A binder for this site has to cover greasy side chains on a mostly helical surface without stranding the glutamates, aspartate and arginines among them. The target is a DNA primase/nucleoside triphosphatase C-terminal domain-containing protein from Eubacteriales, possibly a single domain of it, and the binder is an antibody Fv. All structures and binding effects here are model predictions, and experiments might show otherwise.

Target sequence: MLNVNAIENDLYAKVCDGFAEYAEKRLIKYQSVLDFLRATDLKAIVNLTTGQVYELYVGFCESRGYEKLEHTVFSRTICECGFQTHHLIKTVNGKRKKNIYFTMW

Starting design: VH: EVQLVESGGGLVQPGGSLRLSCAASGFTFDYDIVHWVRQSPGKGLEWVARIVLGNGKTRYADSVKGRFTISADTSKNTAYLQMNSLRAEDTAIYYCSRADPYLFDPLAYWGQGTLVTVSS VL: DIQMTQSPILLSASVGDRVTITCRASQDILFAVAWYQQRTNGSPRLLIYSSSNLQSGVPSRFSGSRSGTDFTLTISSLQPEDEADYYCQQNFRSPYTFGAGTKVEIK

This is the structural model for those sequences.
Amino acid sequence: MLNVNAIENDLYAKVCDGFAEYAEKRLIKYQSVLDFLRATDLKAIVNLTTGQVYELYVGFCESRGYEKLEHTVFSRTICECGFQTHHLIKTVNGKRKKNIYFTMW
Amino acid sequence: EVQLVESGGGLVQPGGSLRLSCAASGFTFDYDIVHWVRQSPGKGLEWVARIVLGNGKTRYADSVKGRFTISADTSKNTAYLQMNSLRAEDTAIYYCSRADPYLFDPLAYWGQGTLVTVSS
Amino acid sequence: DIQMTQSPILLSASVGDRVTITCRASQDILFAVAWYQQRTNGSPRLLIYSSSNLQSGVPSRFSGSRSGTDFTLTISSLQPEDEADYYCQQNFRSPYTFGAGTKVEIK
């Protein structure tokens, strides 16, 4: 049985490679998202709501001097890299809450 | 060995100007992010400014905006903080710092600091 | 601006004690907190980034954690060389504000 964390990390690496190829073909207009993904741990993406991930991306852009993409464009760009969005129920501060998350399935 | 050395501090009267330098050794400034942070008894540690060397983008704290200018000369491996219209509340030890390339750029390298005193 | 409220201001403890320092952010900043140590006459030194990641070269007795907007730096067994000032910083949004600091003294 393969290690679940190893599988997740391998899928993340493949997603990042696919996005880099896509960005090069489109004249690097999505460079801020690529650099964000490279600087970010996969666990930070899949353990936060899509809104929280976008807020990390906004802070990253501010820190690195990028012009941020709008939330919908950012989410679409992430999903073009192989992520999907799903409603998931997770325990947050001891309470079960339904939110939208990025997933890799 | 990575080192940052600040210089250019000193005593200056209110309204005066001073230019601080941050010389780097043991690495080359090229795509780094350089910050200035100051420390005073009244305000503790206070972030002042940052410059992104790869694209030249700057950001300043509101308390210094319009009076201070951060810049860099990558050929001299040096960052600068030009301080104009100095006020007594600008009195502090000024540190330059280089962020590591982690998310949100934690301040991993710090110089020894240079003292700026603004007094009549 | 995001406020970082740090407590206690002064902490006196013995070698071997477990020491805990807390910062509270005035708004949600996710995990975007760094912790710094500053010894007398020294420059700040990065200990912890992204609320819980140990910086290379920092002893494993240092750890960081997050619960909501409350962030904690822990020294599991205080050593004499840990006598210093400690600061938290949020790096979620500019201006990247610091806590007021905690002085840790050895009894």
């Amino acid at each position: 049985m393969l290690n679940v964390n190893a599988i997740e990390n391998d899928l993340y690496a493949k997603v990042c490679d696919g996005f880099a190829e896509y960005a090069e073909k489109r004249l690097i207009k999505y460079q801020s998202v690529l650099d964000f993904l490279r600087a970010t741990d996969l666990k930070a993406i899949v353990n936060l709501t899509t809104g929280q991930v976008y807020e990390l991306y906004v802070g990253f852009c501010e820190s690195r001097g990028y012009e941020k993409l709008e939330h919908t464009v950012f989410s679409r760009t992430i999903c073009e890299c192989g992520f999907q969005t799903h409603h998931l129920i997770k325990t947050v501060n001891g309470k079960r809450k339904k939110n939208i998350y990025f997933t890799m399935w | 060995e990575v080192q940052l050395v600040e210089s250019g501090g000193g005593l200056v009267q209110p309204g005066g100007s001073l230019r601080l330098s941050c010389a780097a050794s043991g690495f080359t400034f090229d795509y780094d992010i350089v910050h200035w942070v100051r420390q005073s008894p009244g305000k503790g540690l206070e972030w002042v400014a940052r410059i992104v060397l790869g694209n030249g983008k700057t950001r300043y704290a509101d308390s210094v905006k319009g009076r201070f200018t951060i810049s860099a000369d990558t050929s001299k491996n040096t960052a600068y903080l030009q301080m104009n219209s100095l006020r007594a509340e600008d009195t502090a030890i000024y540190y330059c710092s280089r962020a590591d390339p982690y998310l949100f750029d934690p301040l991993a390298y710090w110089g020894q600091g240079t003292l700026v005193t603004v007094s009549s | 601006d995001i406020q970082m409220t740090q407590s206690p201001i002064l902490l006196s403890a013995s070698v071997g004690d477990r020491v805990t320092i807390t910062c509270r952010a005035s708004q949600d900043i996710l995990f975007a907190v760094a912790w710094y140590q500053q010894r007398t006459n020294g420059s700040p030194r990065l200990l912890i980034y992204s609320s819980s990641n140990l910086q290379s070269g920092v002893p494993s007795r240092f750890s960081g954690s997050r619960s909501g907007t409350d962030f904690t730096l822990t020294i599991s067994s205080l050593q004499p060389e840990d006598e210093a000032d400690y600061y938290c910083q949020q790096n979620f949004r500019s201006p990247y504000t610091f806590g007021a600091g905690t002085k840790v003294e050895i009894k």

Numbering runs sequentially along each chain, with no antibody scheme. Binder residues are marked heavy or light, and unmarked residues are the target's.

Trial 1 makes heavy R59K + heavy F104Y + light R93Y. Heavy R59 and light R93 form salt bridges with E62 and E55 respectively, and heavy F104 rests on L56 and G59. The variant ranks far lower than the start. No reliable pose emerges, but disturbing charge pairs while adding a hydroxyl at a greasy contact is a plausible cause.

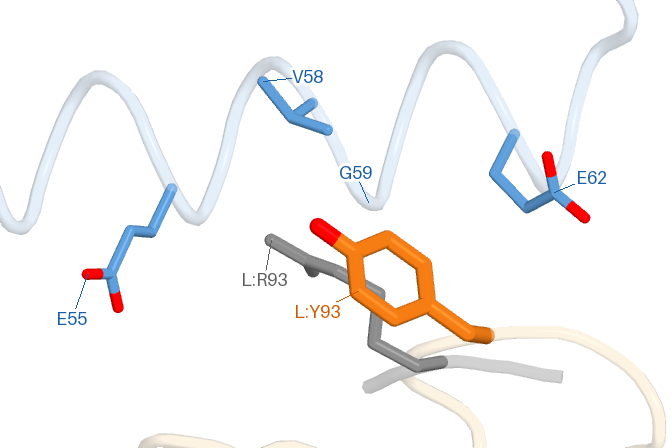
Light R93Y near E55, V58 and E62, with the old side chain gray, the new one orange and the target blue. Dashes in these pictures mark polar contacts in a single prediction; the text goes by what most predictions agree on, which may be fewer bonds.

Trial 2 applies light L30I + light N53K + light F92L to the start. Light L30 touches Q52 and L56, light N53 has no stable partner, and light F92 lies against E55. Predicted binding is improved, and this becomes the best design so far. Light I30 also reaches L48, light L92 settles on L56, and light K53 forms a salt bridge with D41. Better hydrophobic matching and the new charge pair may both contribute.

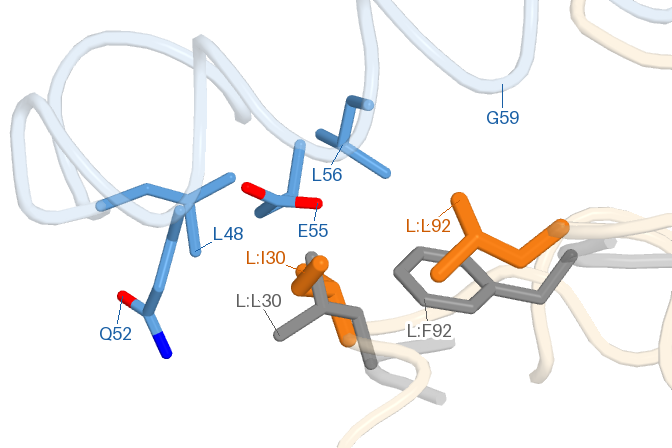
Light L30I + light F92L beside L48, Q52, E55 and L56.

Trial 3 adds heavy I33V + heavy D105N + light S94L. Heavy I33 leans on R64, heavy D105 pairs with its charge, and light S94 hydrogen-bonds to E62. The result ranks higher, and all three are carried forward. Heavy V33 still meets R64, heavy N105 bonds to the G59 backbone, and light L94 lies against E62 while bonding to it through its backbone. The backbones of heavy D100 and heavy L103 now bond to R64, which may compensate for the lost salt bridge.

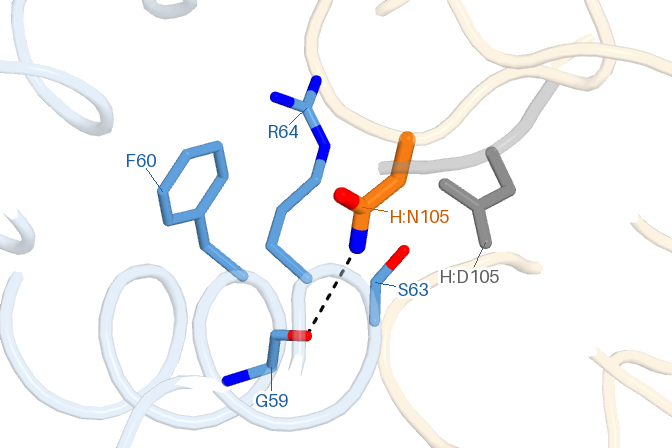
Heavy D105N among G59, F60, S63 and R64.

Trial 4 tests heavy R50S + heavy V52E + heavy Y102W. Heavy R50 hydrogen-bonds to the backbone of E62 and S63, heavy V52 contacts R64, and heavy Y102 contacts R38. There is a large predicted loss, with no dependable pose. Serine is probably too short to replace arginine, whose hydrogen-bond donors suit the carbonyls exposed at a helix end.

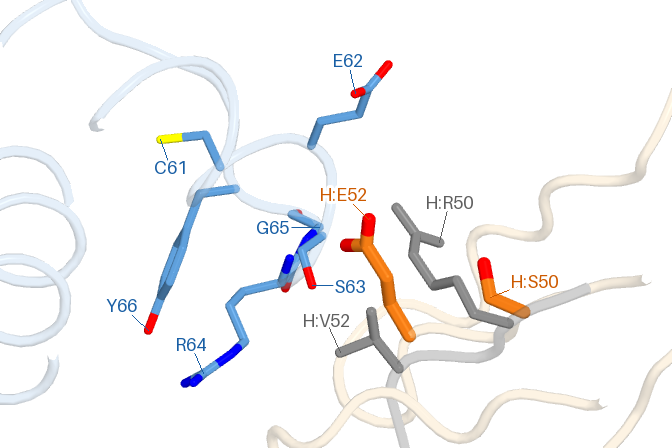
Heavy V52E + heavy R50S near E62, S63 and R64, with the variant laid onto the earlier pose.

Trial 5 makes heavy F104L + heavy N105D + light K53F. Heavy F104 now sits against F36, L56 and F60, heavy N105 bonds to G59, and light K53 pairs with D41. Predicted binding is reduced. Heavy L104 touches G59 and F60, and light F53 finds no lasting partner. Heavy D105 restores the R64 salt bridge, but the backbone bonds from heavy D100 and heavy L103 disappear. The restored pair seems not to cover these losses.

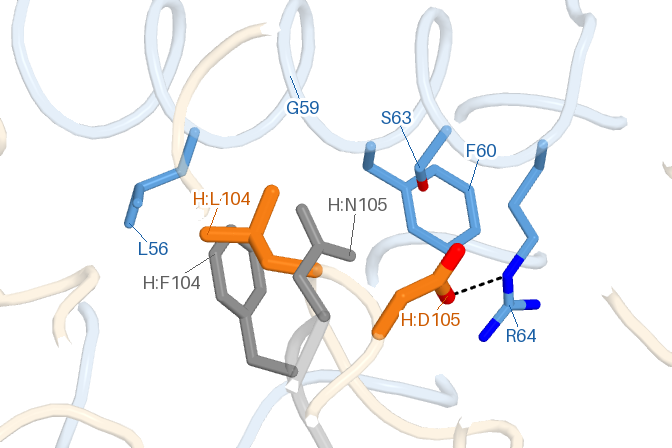
Heavy F104L + heavy N105D near L56, F60 and R64, with the old binder laid onto the new pose.

Trial 6 combines heavy R59I + light L92V + light Y96D, at residues that pair with E62, touch L56 and hydrogen-bond to S63, respectively. It ranks far below the best design so far. Heavy I59 and light V92 only graze the target, and light D96 has no steady contact. The shorter side chains probably cannot span the gap, and isoleucine offers E62 no charge.

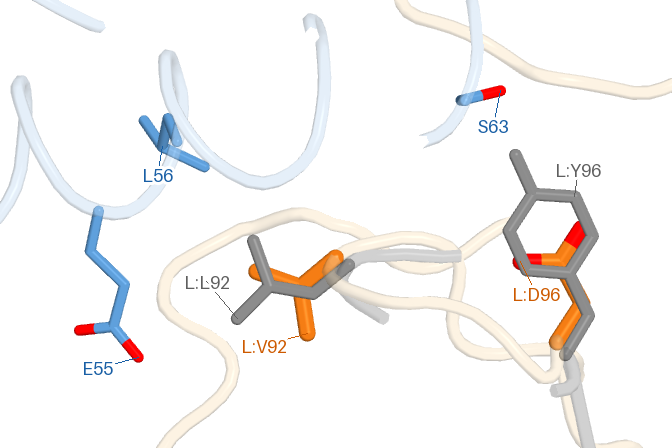
Light L92V + light Y96D near E55, L56 and S63.

In trial 7, heavy R50L + heavy V52I + light I30D alters the backbone bonds to E62 and S63, a contact with R64, and the cover over L48, Q52 and L56. Predicted binding is sharply reduced. The pose is uncertain, but leucine has no side-chain donors, and aspartate is likely unwelcome between target leucines near E55.

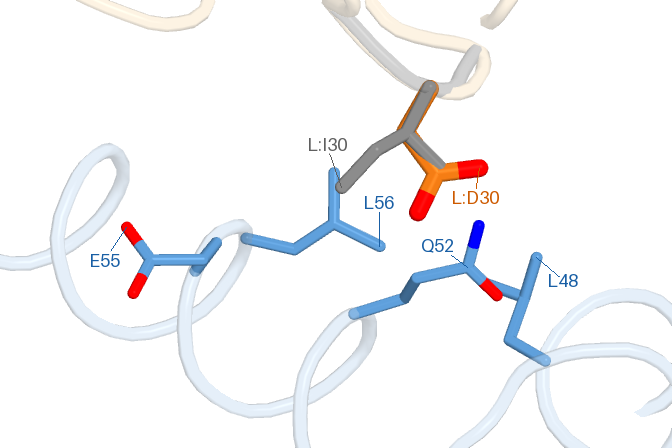
Light I30D near L48, Q52, E55 and L56, with the variant laid onto the earlier pose.

Trial 8 makes heavy V52I + heavy F104L + light D28Q. Heavy V52 touches R64, heavy F104 covers F36, L56 and F60, and light D28 just brushes Q52. The predicted loss is large, and no pose is trustworthy. Heavy F104L accompanied a milder loss in trial 5, so crowding at heavy 52 may add to the cost, though nothing isolates it.

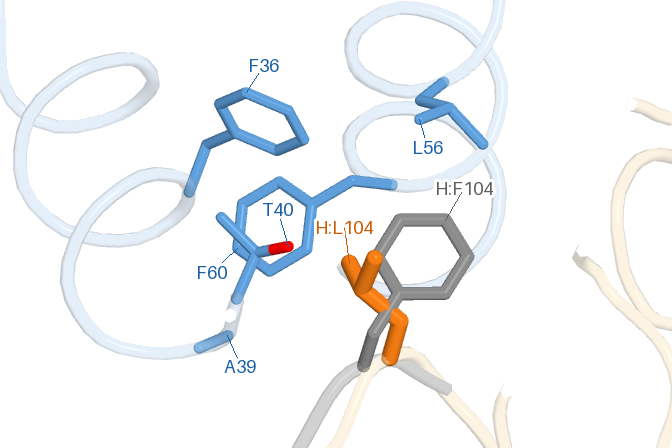
Heavy F104L beside F36, A39, L56 and F60.

Trial 9 tries heavy L103I + light R93L + light Y96T. Heavy L103 bonds to R64 through its backbone, light R93 holds both the charge and backbone of E55, and light Y96 bonds to S63. This variant ranks much lower. Heavy I103 keeps its bond, while both light-chain replacements lose steady contact and heavy V52 no longer rests on R64. Losing the light-chain anchors probably loosens the wider interface.

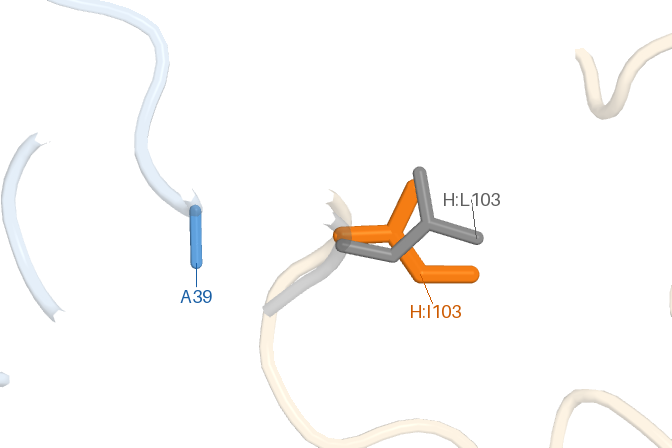
Heavy L103I next to A39.

Trial 10 brings heavy V33D + light I30H + light F31V. Heavy V33 touches R64, both light residues lie on L48 and L56, and light F31 also reaches A44. A large predicted loss follows, without a credible pose. Polar groups may suit these packing positions poorly, even an acid placed near R64.

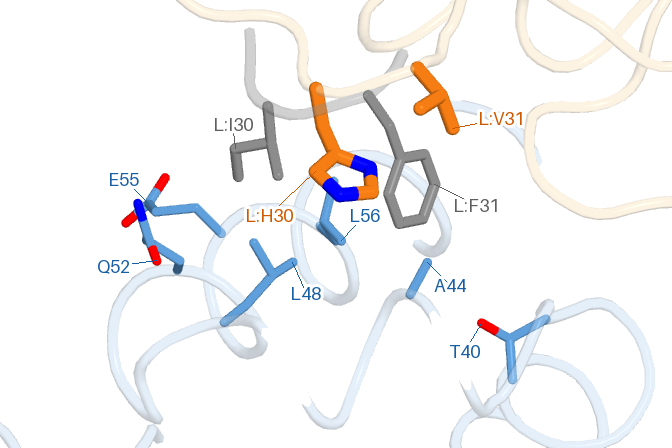
Light I30H + light F31V near A44, L48, Q52 and L56.

Trial 11 makes heavy A99I + light F31I + light Y96W. Heavy A99 has no stable contact, light F31 spans A44, L48 and L56, and light Y96 bonds to S63. The set gives a predicted gain and becomes the best design so far. Heavy I99 reaches R64, light I31 keeps only L56, and light W96 lies against S63, whose hydrogen bond passes to heavy N105. The backbones of heavy P101 and heavy F104 bond to R64 as heavy D100 lets go. A snugger fit around S63 and R64 may explain the gain.

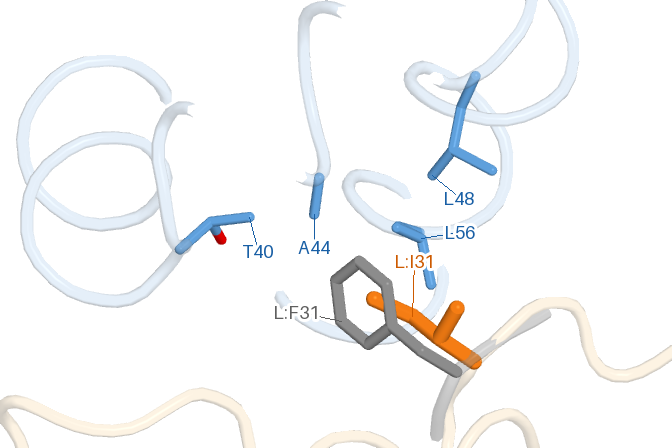
Light F31I beside T40, A44, L48 and L56.

Trial 12 introduces heavy Y31N + heavy V34M + heavy G54Y, all at residues without steady target contact. Predicted binding is essentially unchanged, and the set is not kept. Heavy Y54 merely skims R64, G65 and Y66, and heavy N55 replaces heavy K57 in bonding to the G65 backbone, apparently an even exchange.

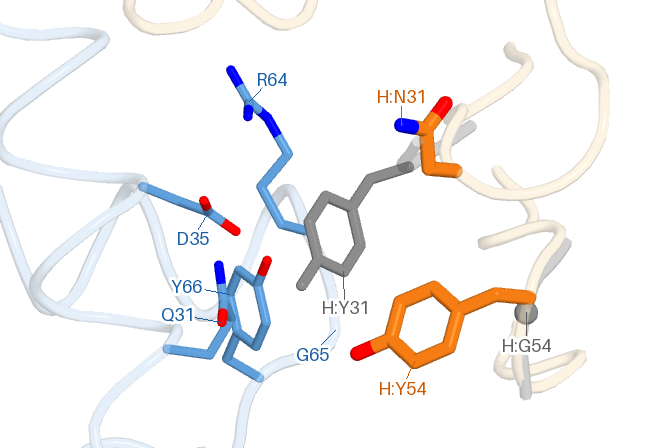
Heavy G54Y + heavy Y31N, with Q31, D35, R64, G65 and Y66 drawn.

Trial 13 makes heavy D30S + heavy V34M + heavy G54Y, again where nothing steadily touches the target. It ranks about level and is not adopted. The same exchange occurs at G65, and no new side chain holds a contact, suggesting that these positions lie outside the working interface.

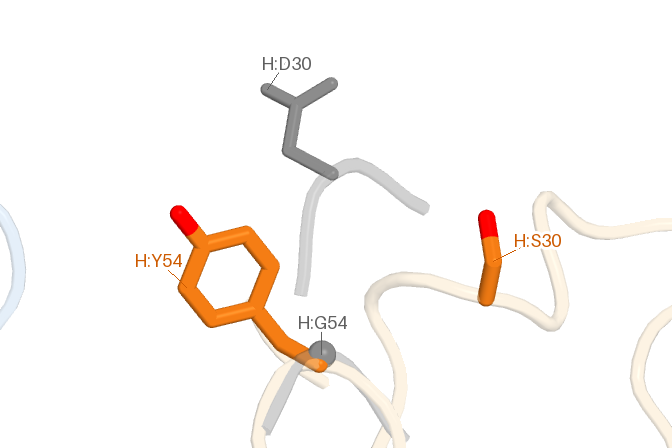
Heavy G54Y + heavy D30S, with no target residue close enough to draw.

Trial 14 tests heavy I99L + light I31P + light L94Y, whose old side chains rest on R64, L56 and E62, respectively. The design ranks lower. Those contacts survive and light Y94 adds S63, but heavy R50 and light R93 lose their bonds to the backbone of S63 and E55. Hydrogen bonds also form elsewhere, so the contacts do not clearly explain the result.

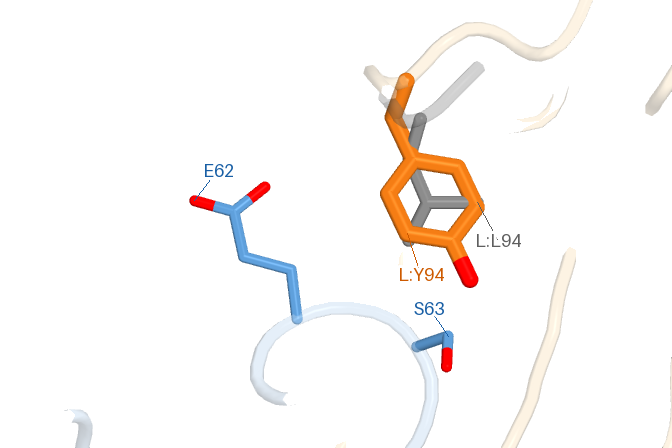
Light L94Y beside E62 and S63.

Trial 15 makes heavy L103Y + heavy F104S + light K53E. Both heavy residues bond to R64 through their backbones, heavy F104 covers F36, L56 and F60, and light K53 pairs with D41. The outcome is a predicted loss. Heavy Y103 keeps its bond, but heavy S104 retains only a backbone bond to A39, and light E53 puts like charge near D41. Lost packing and repulsion are both likely costs.

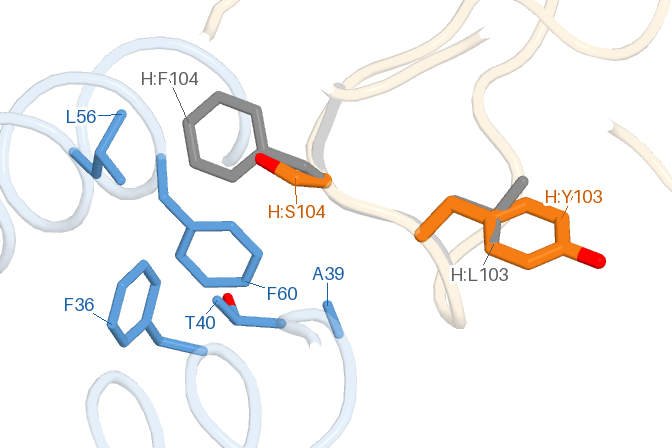
Heavy F104S + heavy L103Y near F36, A39, L56 and F60.

Trial 16 applies heavy V52H + heavy P101M + light I30L. Heavy V52 leans on R64, the heavy P101 backbone bonds to it, and light I30 spans L48, Q52, E55 and L56. Predicted binding is greatly reduced. Both new heavy residues touch R64, but heavy F104 loses its bond there, and light L30 gives up L48 and E55. Added bulk and a loop freed from proline may disturb the fit, though the contacts hardly account for so large a drop.

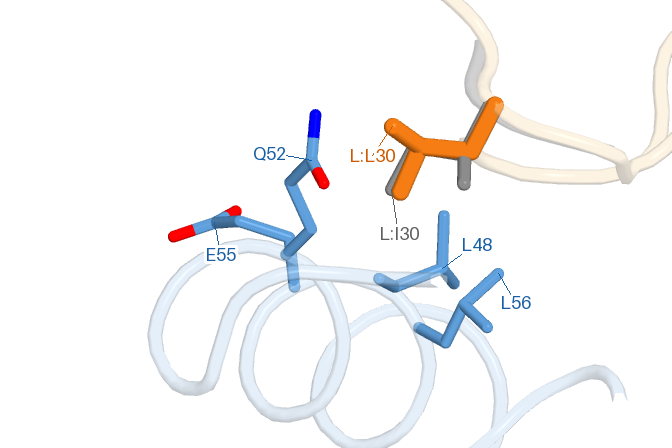
Light I30L beside L48, Q52, E55 and L56.

Trial 17 makes heavy Y31F + heavy F104I + light D28E. Heavy Y31 has no steady partner, light D28 grazes Q52, and heavy F104 combines its hydrophobic contacts with backbone bonds to A39 and R64. It ranks below the best design so far. Heavy I104 touches F36, A39, T40 and F60 but loses L56 and those bonds. Since the other new residues make no stable contact, the missing ring is the likeliest cause.

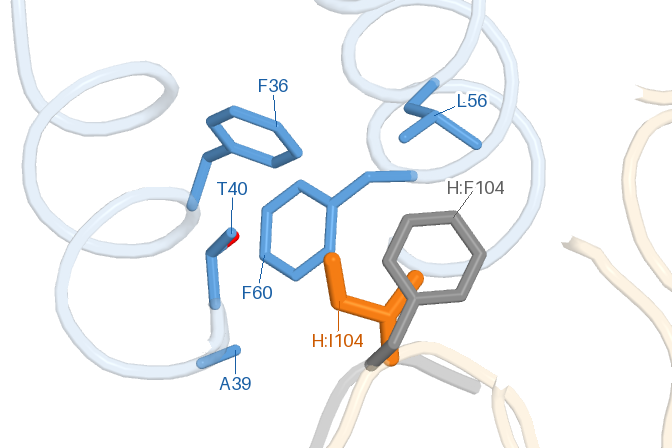
Heavy F104I among F36, A39, T40, L56 and F60.

The best design overall comes from trial 11 and retains the substitutions of trials 2 and 3. It ranks far higher than the start, with a confidently predicted interface.

Final design: VH: EVQLVESGGGLVQPGGSLRLSCAASGFTFDYDVVHWVRQSPGKGLEWVARIVLGNGKTRYADSVKGRFTISADTSKNTAYLQMNSLRAEDTAIYYCSRIDPYLFNPLAYWGQGTLVTVSS VL: DIQMTQSPILLSASVGDRVTITCRASQDIIIAVAWYQQRTNGSPRLLIYSSSKLQSGVPSRFSGSRSGTDFTLTISSLQPEDEADYYCQQNLRLPWTFGAGTKVEIK

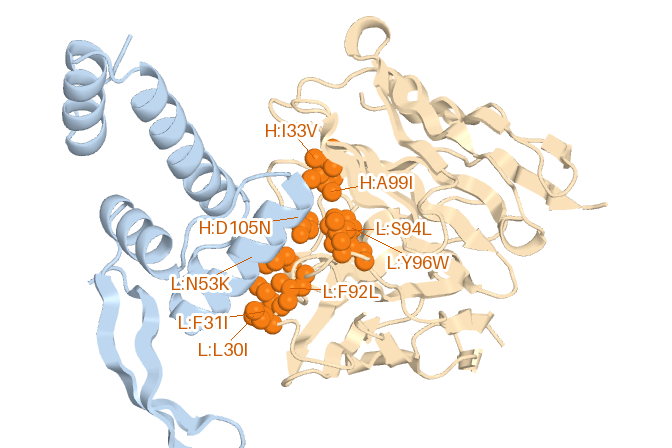
The final complex, with the target pale blue, the binder pale orange and side chains that differ from the start as orange spheres.

Because substitutions came in groups, individual preferences are inferences. The predictions favor phenylalanine at heavy 104 against F36, L56 and F60, with isoleucines at light 30 and 31 and leucine at light 92 covering L56. They favor positive partners for the target's acids: heavy R59 for E62, light R93 for E55 and light K53 for D41. At the helix end, they favor heavy R50 bonding to the backbone, light L94 on E62, and light W96 with neutral heavy N105 at S63. R64 appears best served by heavy V33, heavy V52 and heavy I99 around its side chain and by backbone bonds from the third heavy-chain loop. The changes to avoid, by these predictions, are replacing the anchoring arginines or heavy F104, enlarging heavy 52, putting polar groups at light 30, shrinking light 96, and placing acids near D41 or, despite its charge, R64.